Nanobody substitutions against a bacterial DUF3168 protein

Let's begin with a phenylalanine, whose ring sits on a beta strand of our target, a bacterial DUF3168 domain-containing protein. It belongs to a site where hydrophobic side chains keep company with acidic ones.

The target reads: MKMYKEFLVSFLQNLENELKLDIYPIKATIESKENFIVYEISNEEIVLSIDNKLLVKEIEISLTIYSKKYQKLRNIKEDLENLLFSIDKKPTDILIAGEDEENGFYHSNMFLTFKF

Our starting nanobody reads: QVQLVESGGGLVQAGGSLRLSCAASGRTSGVRFVGWFRQAQGKEREFVATIYLGGDRTYYTNSVKGRFTISRDDATNTVYLQMNSLKPEDTAIYYCAALVSGGRKEIDDADDYSYWGQGTQVTVSS

Structure prediction before any mutation:
Amino acid sequence: MKMYKEFLVSFLQNLENELKLDIYPIKATIESKENFIVYEISNEEIVLSIDNKLLVKEIEISLTIYSKKYQKLRNIKEDLENLLFSIDKKPTDILIAGEDEENGFYHSNMFLTFKF
Amino acid sequence: QVQLVESGGGLVQAGGSLRLSCAASGRTSGVRFVGWFRQAQGKEREFVATIYLGGDRTYYTNSVKGRFTISRDDATNTVYLQMNSLKPEDTAIYYCAALVSGGRKEIDDADDYSYWGQGTQVTVSS
Repeated sequence: MKMYKEFLVSFLQNLENELKLDIYPIKATIESKENFIVYEISNEEIVLSIDNKLLVKEIEISLTIYSKKYQKLRNIKEDLENLLFSIDKKPTDILIAGEDEENGFYHSNMFLTFKF
Repeated sequence: QVQLVESGGGLVQAGGSLRLSCAASGRTSGVRFVGWFRQAQGKEREFVATIYLGGDRTYYTNSVKGRFTISRDDATNTVYLQMNSLKPEDTAIYYCAALVSGGRKEIDDADDYSYWGQGTQVTVSS
């Protein structure tokens, strides 16, 4: 259980550093940014160990990329996918949602599954 | 194996409404999305809408936004497509499809959906 939270922090920090973008939790207030990512834990699979402790076996992370410019959105998506294939702990699933526009931003969503 | 059975198609006048149903059965534990694609006469199959089974997220192609609503009923393993303000250009065979976990997949790409229903005809007359 504790391992995935340390992983999540390191993973998100690495993405911020490599993409040079801020990554916010889904309920954060975001202002005056042209490009950013929002994250959320969209699913957790929890099992009971033989010593009756709760263990997180799998998480699904939702990343939503926002940009005021369509071409920038596409570039960030490509850079993100390339990073996901280069990191040590790779997601077992990458589910890519289509692109949309809302409230002056282009956006796209990815669901990433990590197993522990 | 996942089996998908569509129902609810038919003939309707422009401006009318229909509700499509997709009943899922079998080994559904790996299914992450259930969605709708459509194929009009002489055209390629196109994405309409899909719903994430792990939460409440829904996705739509632009031409149906505001008119179509995808929803689900977990008690009956059924996904619905409510189609309002129908137009003649919505005329097509509508297919239900299931996307299962594994690898890299795009939720609006028919090639990434592993299980398909037989389709139900929707005809919108002017």

Numbering runs sequentially along each chain, without an antibody scheme. Every structure and every change in binding here is computed rather than measured.

That phenylalanine is target F111, and the binder initially meets it with F33 from CDR1 and Y52, R57 and Y59 from CDR2. Meanwhile CDR3 runs alongside target T92 to I96, pairing backbone with backbone. Each trial modifies the best design so far, which we call the parent sequence.

1. We start with Y59N in CDR2, where the tyrosine rests against target A97 and F111 and hydrogen-bonds to N109. Predicted binding deteriorates versus the parent sequence. The asparagine only grazes A97, while binder Y52 loses target F111 and binder R57 loses its bond to target N109. The ring probably supports its neighbours as well as covering the target. We keep Y59.

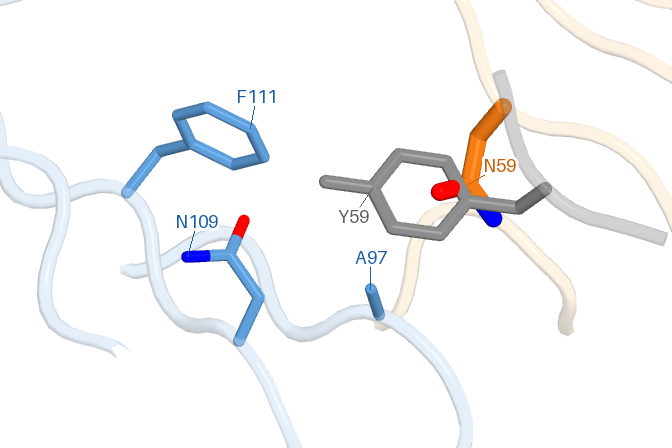
Y59N is shown with target A97, N109 and F111, the old side chain in gray, the new one in orange and the target residues in blue. Each close-up shows one of several predicted models, with close polar atoms joined by dashes; the description keeps to bonds found in a majority of the models.

2. Next comes G54N/D108S. G54 in CDR2 brushes target S42, and D108 in CDR3 has no lasting partner on the target. With both substitutions present, modelled binding appears enhanced. N54 lightly touches target S42, N43 and E60, S108 stays unengaged, and binder I107 loses its packing against target I96. A polar group near E60 might help, as might less negative charge facing an acidic site, but we cannot separate the two. Both are carried forward.

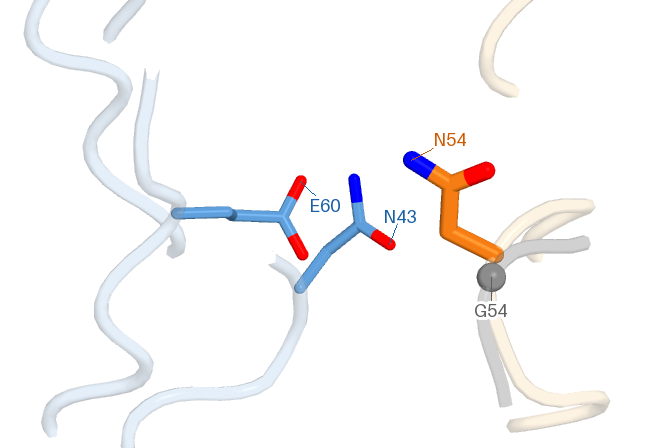
G54N is shown beside target N43 and E60.

3. Consider G103N in CDR3, where the glycine makes backbone hydrogen bonds with target T92 and I94. This tends to worsen predicted binding. The asparagine loses both bonds and merely skims target F85 and T92 to I94, although binder G102 picks up a backbone bond to I94. Glycine may permit a backbone shape that a side chain disturbs, and it stays.

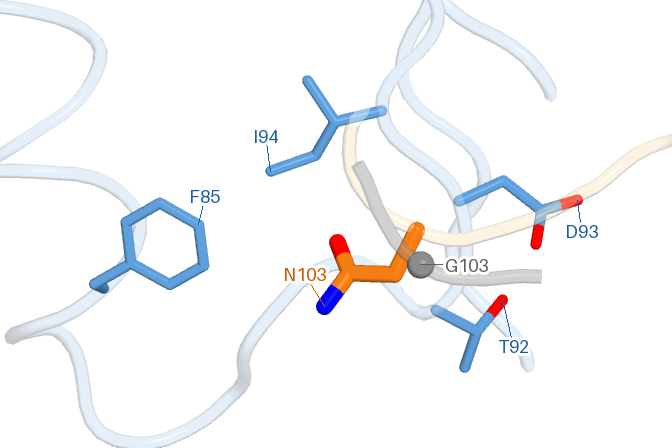
G103N appears with target F85, T92, D93 and I94.

4. Y52L replaces a CDR2 tyrosine that lies against target E60 and F111 and hydrogen-bonds to E60. Set against the parent sequence, the variant's computed binding is inferior. Leucine makes no persistent contact, and binder R104 loses its packing with target I96. A shorter aliphatic side chain seems to lack both the reach and the polar tip for this spot, so Y52 remains.

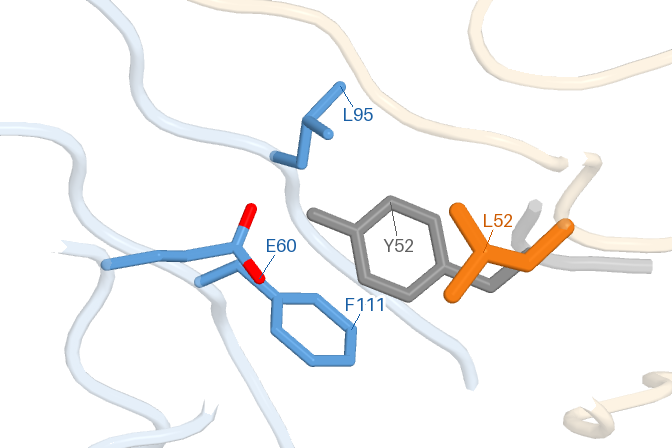
Y52L is drawn with target E60, L95 and F111.

5. G102R alters a CDR3 glycine whose backbone hydrogen-bonds to target D93. The prediction is that it probably impairs binding, and severely. Yet that bond survives, and binder K105 even gains contact with target L95, so the contacts do not explain the loss. Arginine forms no salt bridge with D93, and perhaps the loop needs glycine's flexibility. We retain G102.

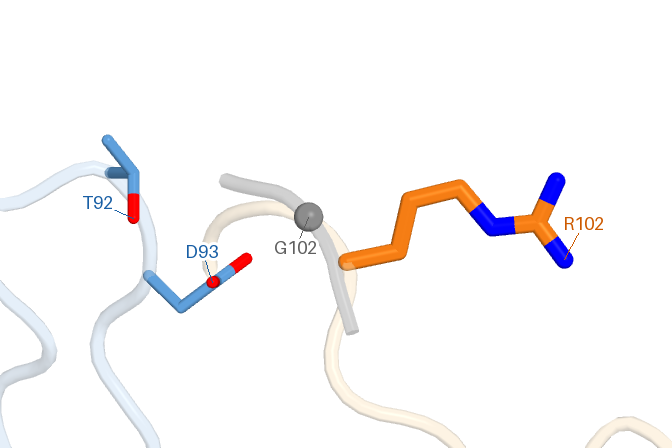
G102R is shown next to target T92 and D93.

6. Now take N54R, at the CDR2 asparagine that lightly touches target S42, N43 and E60. Predicted binding improves over the parent sequence. Arginine lies against target N43 and forms salt bridges with E58 and E60. Its length presumably delivers a positive charge to carboxylates that asparagine hardly engages in this setting. R54 joins the parent sequence.

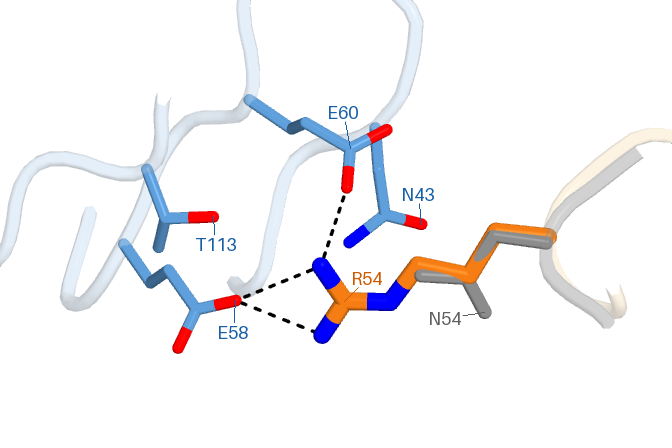
N54R appears among target N43, E58, E60 and T113.

7. Y52F removes the hydroxyl from the CDR2 tyrosine, which bonds to target E60 and now contacts E60, L95 and F111. With this substitution, modelled binding appears diminished. The ring still meets E60 and F111, but the hydrogen bond and the L95 contact are gone. Together with Y52L, this suggests that hydrophobic bulk alone falls short and that the hydroxyl matters. Tyrosine stays.

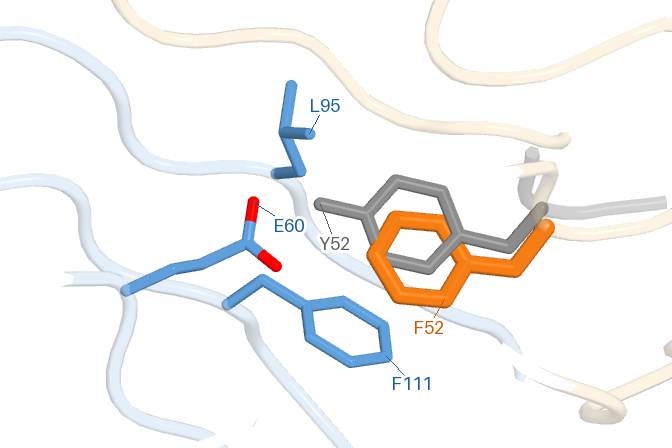
Y52F is shown with target E60, L95 and F111.

8. Consider R54G, which removes the CDR2 side chain touching target N43 and pairing with E58 and E60. This tends to worsen predicted binding by a wide margin. Glycine holds on to none of these partners. In this parent sequence, then, the arginine's contacts with the acidic patch seem to contribute a great deal, and we keep it.

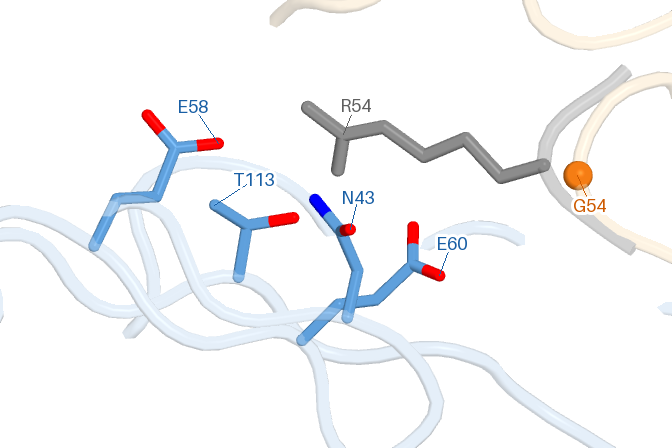
R54G is drawn beside target N43, E58, E60 and T113.

9. I107V trims a CDR3 residue that pairs its backbone with target I96 and leans on A97. Compared with the parent sequence, its computed binding is indistinguishable. Valine preserves the backbone bond and sits against both I96 and A97. Either beta-branched side chain apparently suits this extended stretch. With nothing gained, I107 remains.

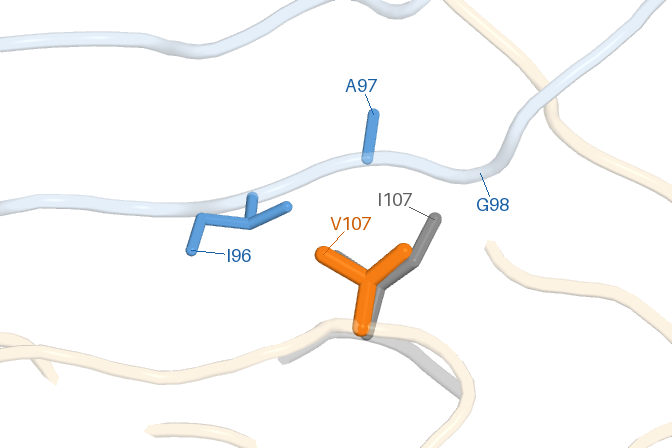
I107V appears alongside target I96, A97 and G98.

10. F33Y/S101K changes two loops. F33 in CDR1 nestles against target L95 and F111, while S101 in CDR3 grazes target D93. By prediction, the pair probably impairs binding badly. Y33 keeps L95 but loses F111, K101 lands near the like charge of target K115, and binder Y52 loses its packing against target E60. A hydroxyl in a hydrophobic patch, charge repulsion or both could be responsible. Neither substitution is kept.

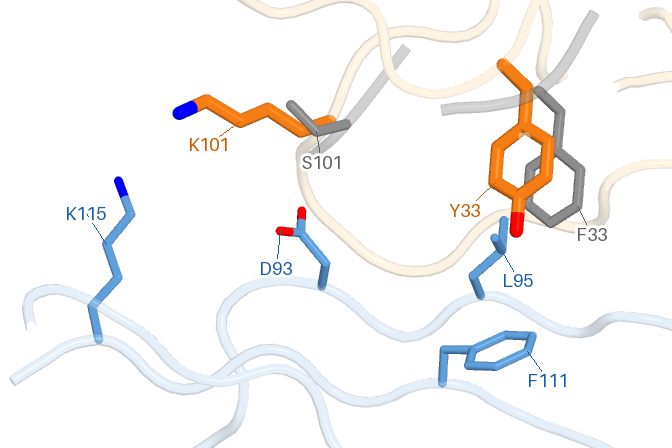
F33Y/S101K is shown with target D93, L95, F111 and K115.

11. G103Y returns us to the CDR3 glycine bonded to the backbone of target T92 and I94. Predicted binding falls below that of the parent sequence. Tyrosine reaches target F85 and keeps the I94 bond, but the T92 bond goes, as does binder R104's packing against I94. Asparagine also loses the T92 bond, suggesting that backbone fit outweighs an added aromatic contact. G103 stays.

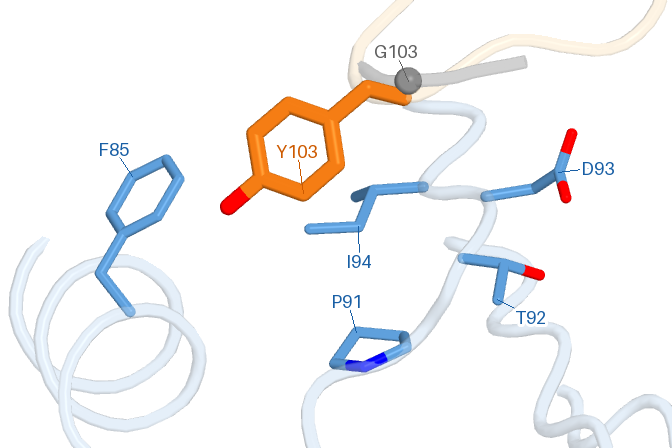
G103Y is drawn with target F85, P91, T92, D93 and I94.

12. R57Y replaces a CDR2 arginine that forms a salt bridge with target E40, hydrogen-bonds to S62 and N109, and touches F111. In its presence, modelled binding appears enhanced. Tyrosine gives up those polar bonds and lies across target A97, N109 and F111. Its neighbours adjust: binder R32 gains a salt bridge to target E60 and binder Y52 a bond to target S42, while binder Y59 lets go of A97 and N109. Covering this patch with a ring may be worth more than polar bonds that compete with water. Y57 is carried forward.

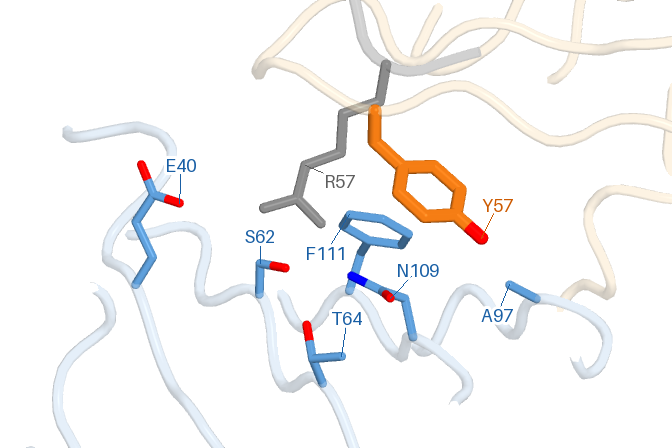
R57Y appears among target E40, S62, T64, A97, N109 and F111.

13. Consider F33W, enlarging the CDR1 ring that meets target L95 and F111. This tends to worsen predicted binding sharply. Tryptophan keeps F111 but loses L95, and binder R54 loses its hold on target E60, although other CDR2 contacts form. The larger ring likely fits poorly and displaces its neighbours. We stay with F33.

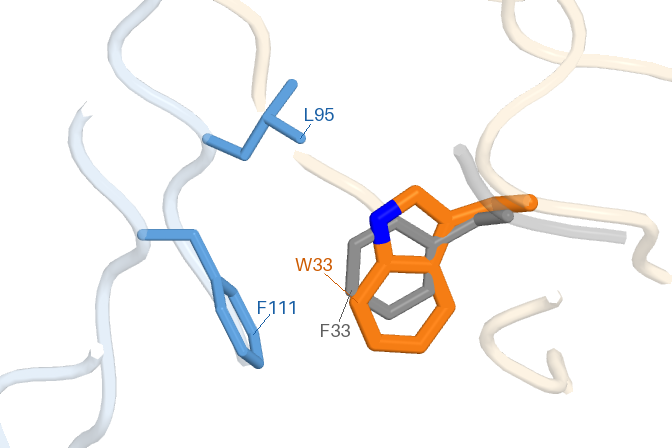
F33W is shown against target L95 and F111.

14. R54N, now with Y57 in place, replaces the CDR2 arginine that contacts target N43 and forms salt bridges with E58 and E60. Set beside the parent sequence, its computed binding is about the same. Asparagine lies against N43 and E60 and hydrogen-bonds to E60, while binder R32 gains a salt bridge to target D93. These contacts may offset the lost charge, unlike the lighter ones asparagine makes alongside R57. R54 is retained.

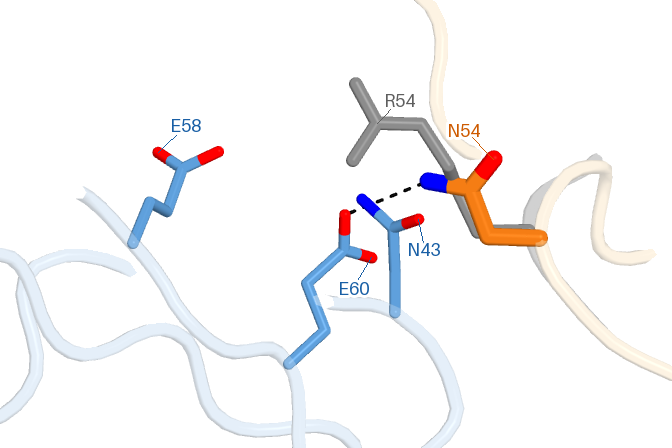
R54N is drawn with target N43, E58 and E60.

15. R54G, also with Y57 in place, removes that same side chain from target N43, E58 and E60. This probably makes no difference to predicted binding. Glycine only skims target S42, N43 and E60, binder R32 trades its salt bridge with target E60 for one with D93, and binder R104 gains target F85. Recall the large loss in trial 8: the two parent sequences differ only at position 57, so Y57 seems to make the interface less dependent on R54. The parent sequence stands.

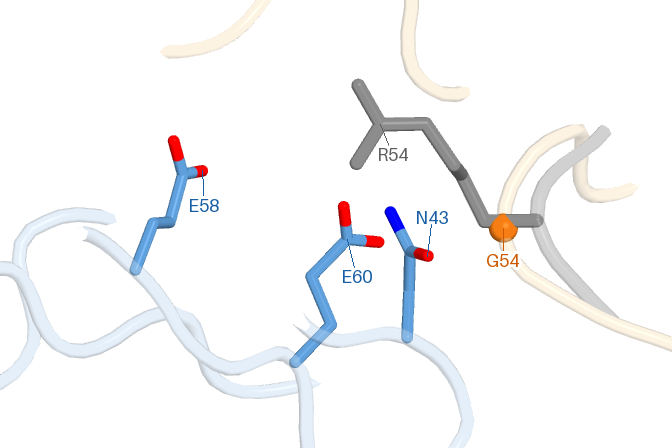
R54G appears beside target N43, E58 and E60.

16. D111K reverses a charge in the binder's CDR3, at a position with no regular target contact. Predicted binding holds steady versus the parent sequence. Lysine finds no partner either, which suggests that positive charge away from the interface does little, even with an acidic site. D111 stays.

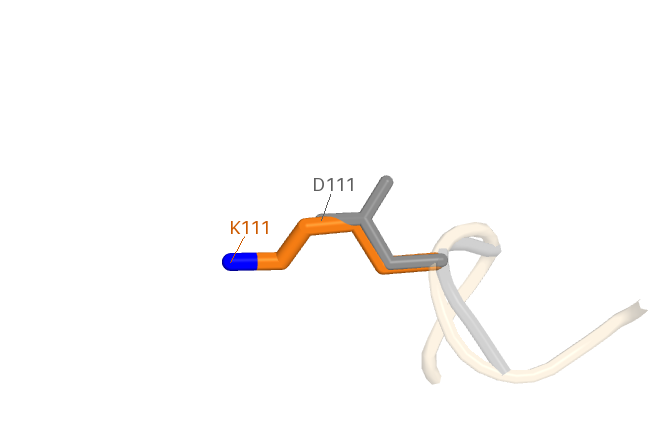
D111K is shown with no target residue near enough to draw.

The best design overall is the one from trial 12. It carries G54R/R57Y/D108S relative to the start, and is predicted to bind far better, with a confidently modelled interface.

Its sequence reads: QVQLVESGGGLVQAGGSLRLSCAASGRTSGVRFVGWFRQAQGKEREFVATIYLRGDYTYYTNSVKGRFTISRDDATNTVYLQMNSLKPEDTAIYYCAALVSGGRKEISDADDYSYWGQGTQVTVSS

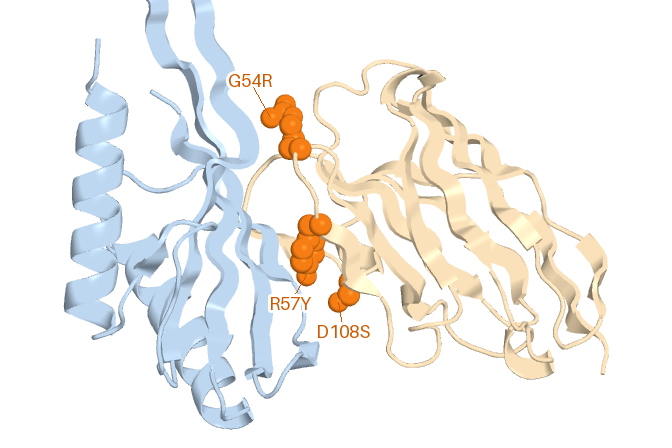
The whole final complex shows the target in pale blue and the binder in pale orange, with side chains that differ from the start as orange spheres.

So what does this target want? The predictions favor aromatic cover over target L95, A97 and F111: phenylalanine at binder position 33 and tyrosines at 52 and 57, with the Y52 hydroxyl reaching target E60 and binder Y59 alongside. They favor a CDR3 that pairs with the backbone of target T92 to I96, using glycines at 102 and 103 and either isoleucine or valine at 107.

Around that core, the model places binder R32 and R54 by target E58 and E60, binder K65 by target D100, and binder R104 by target E81. Of these, only position 54 is varied: arginine is preferred alongside R57, but asparagine or glycine does about as well alongside Y57. The predictions argue against shrinking binder Y52 or Y59, removing the Y52 hydroxyl, enlarging F33 to tryptophan, combining F33Y with S101K, or adding side chains at G102 and G103.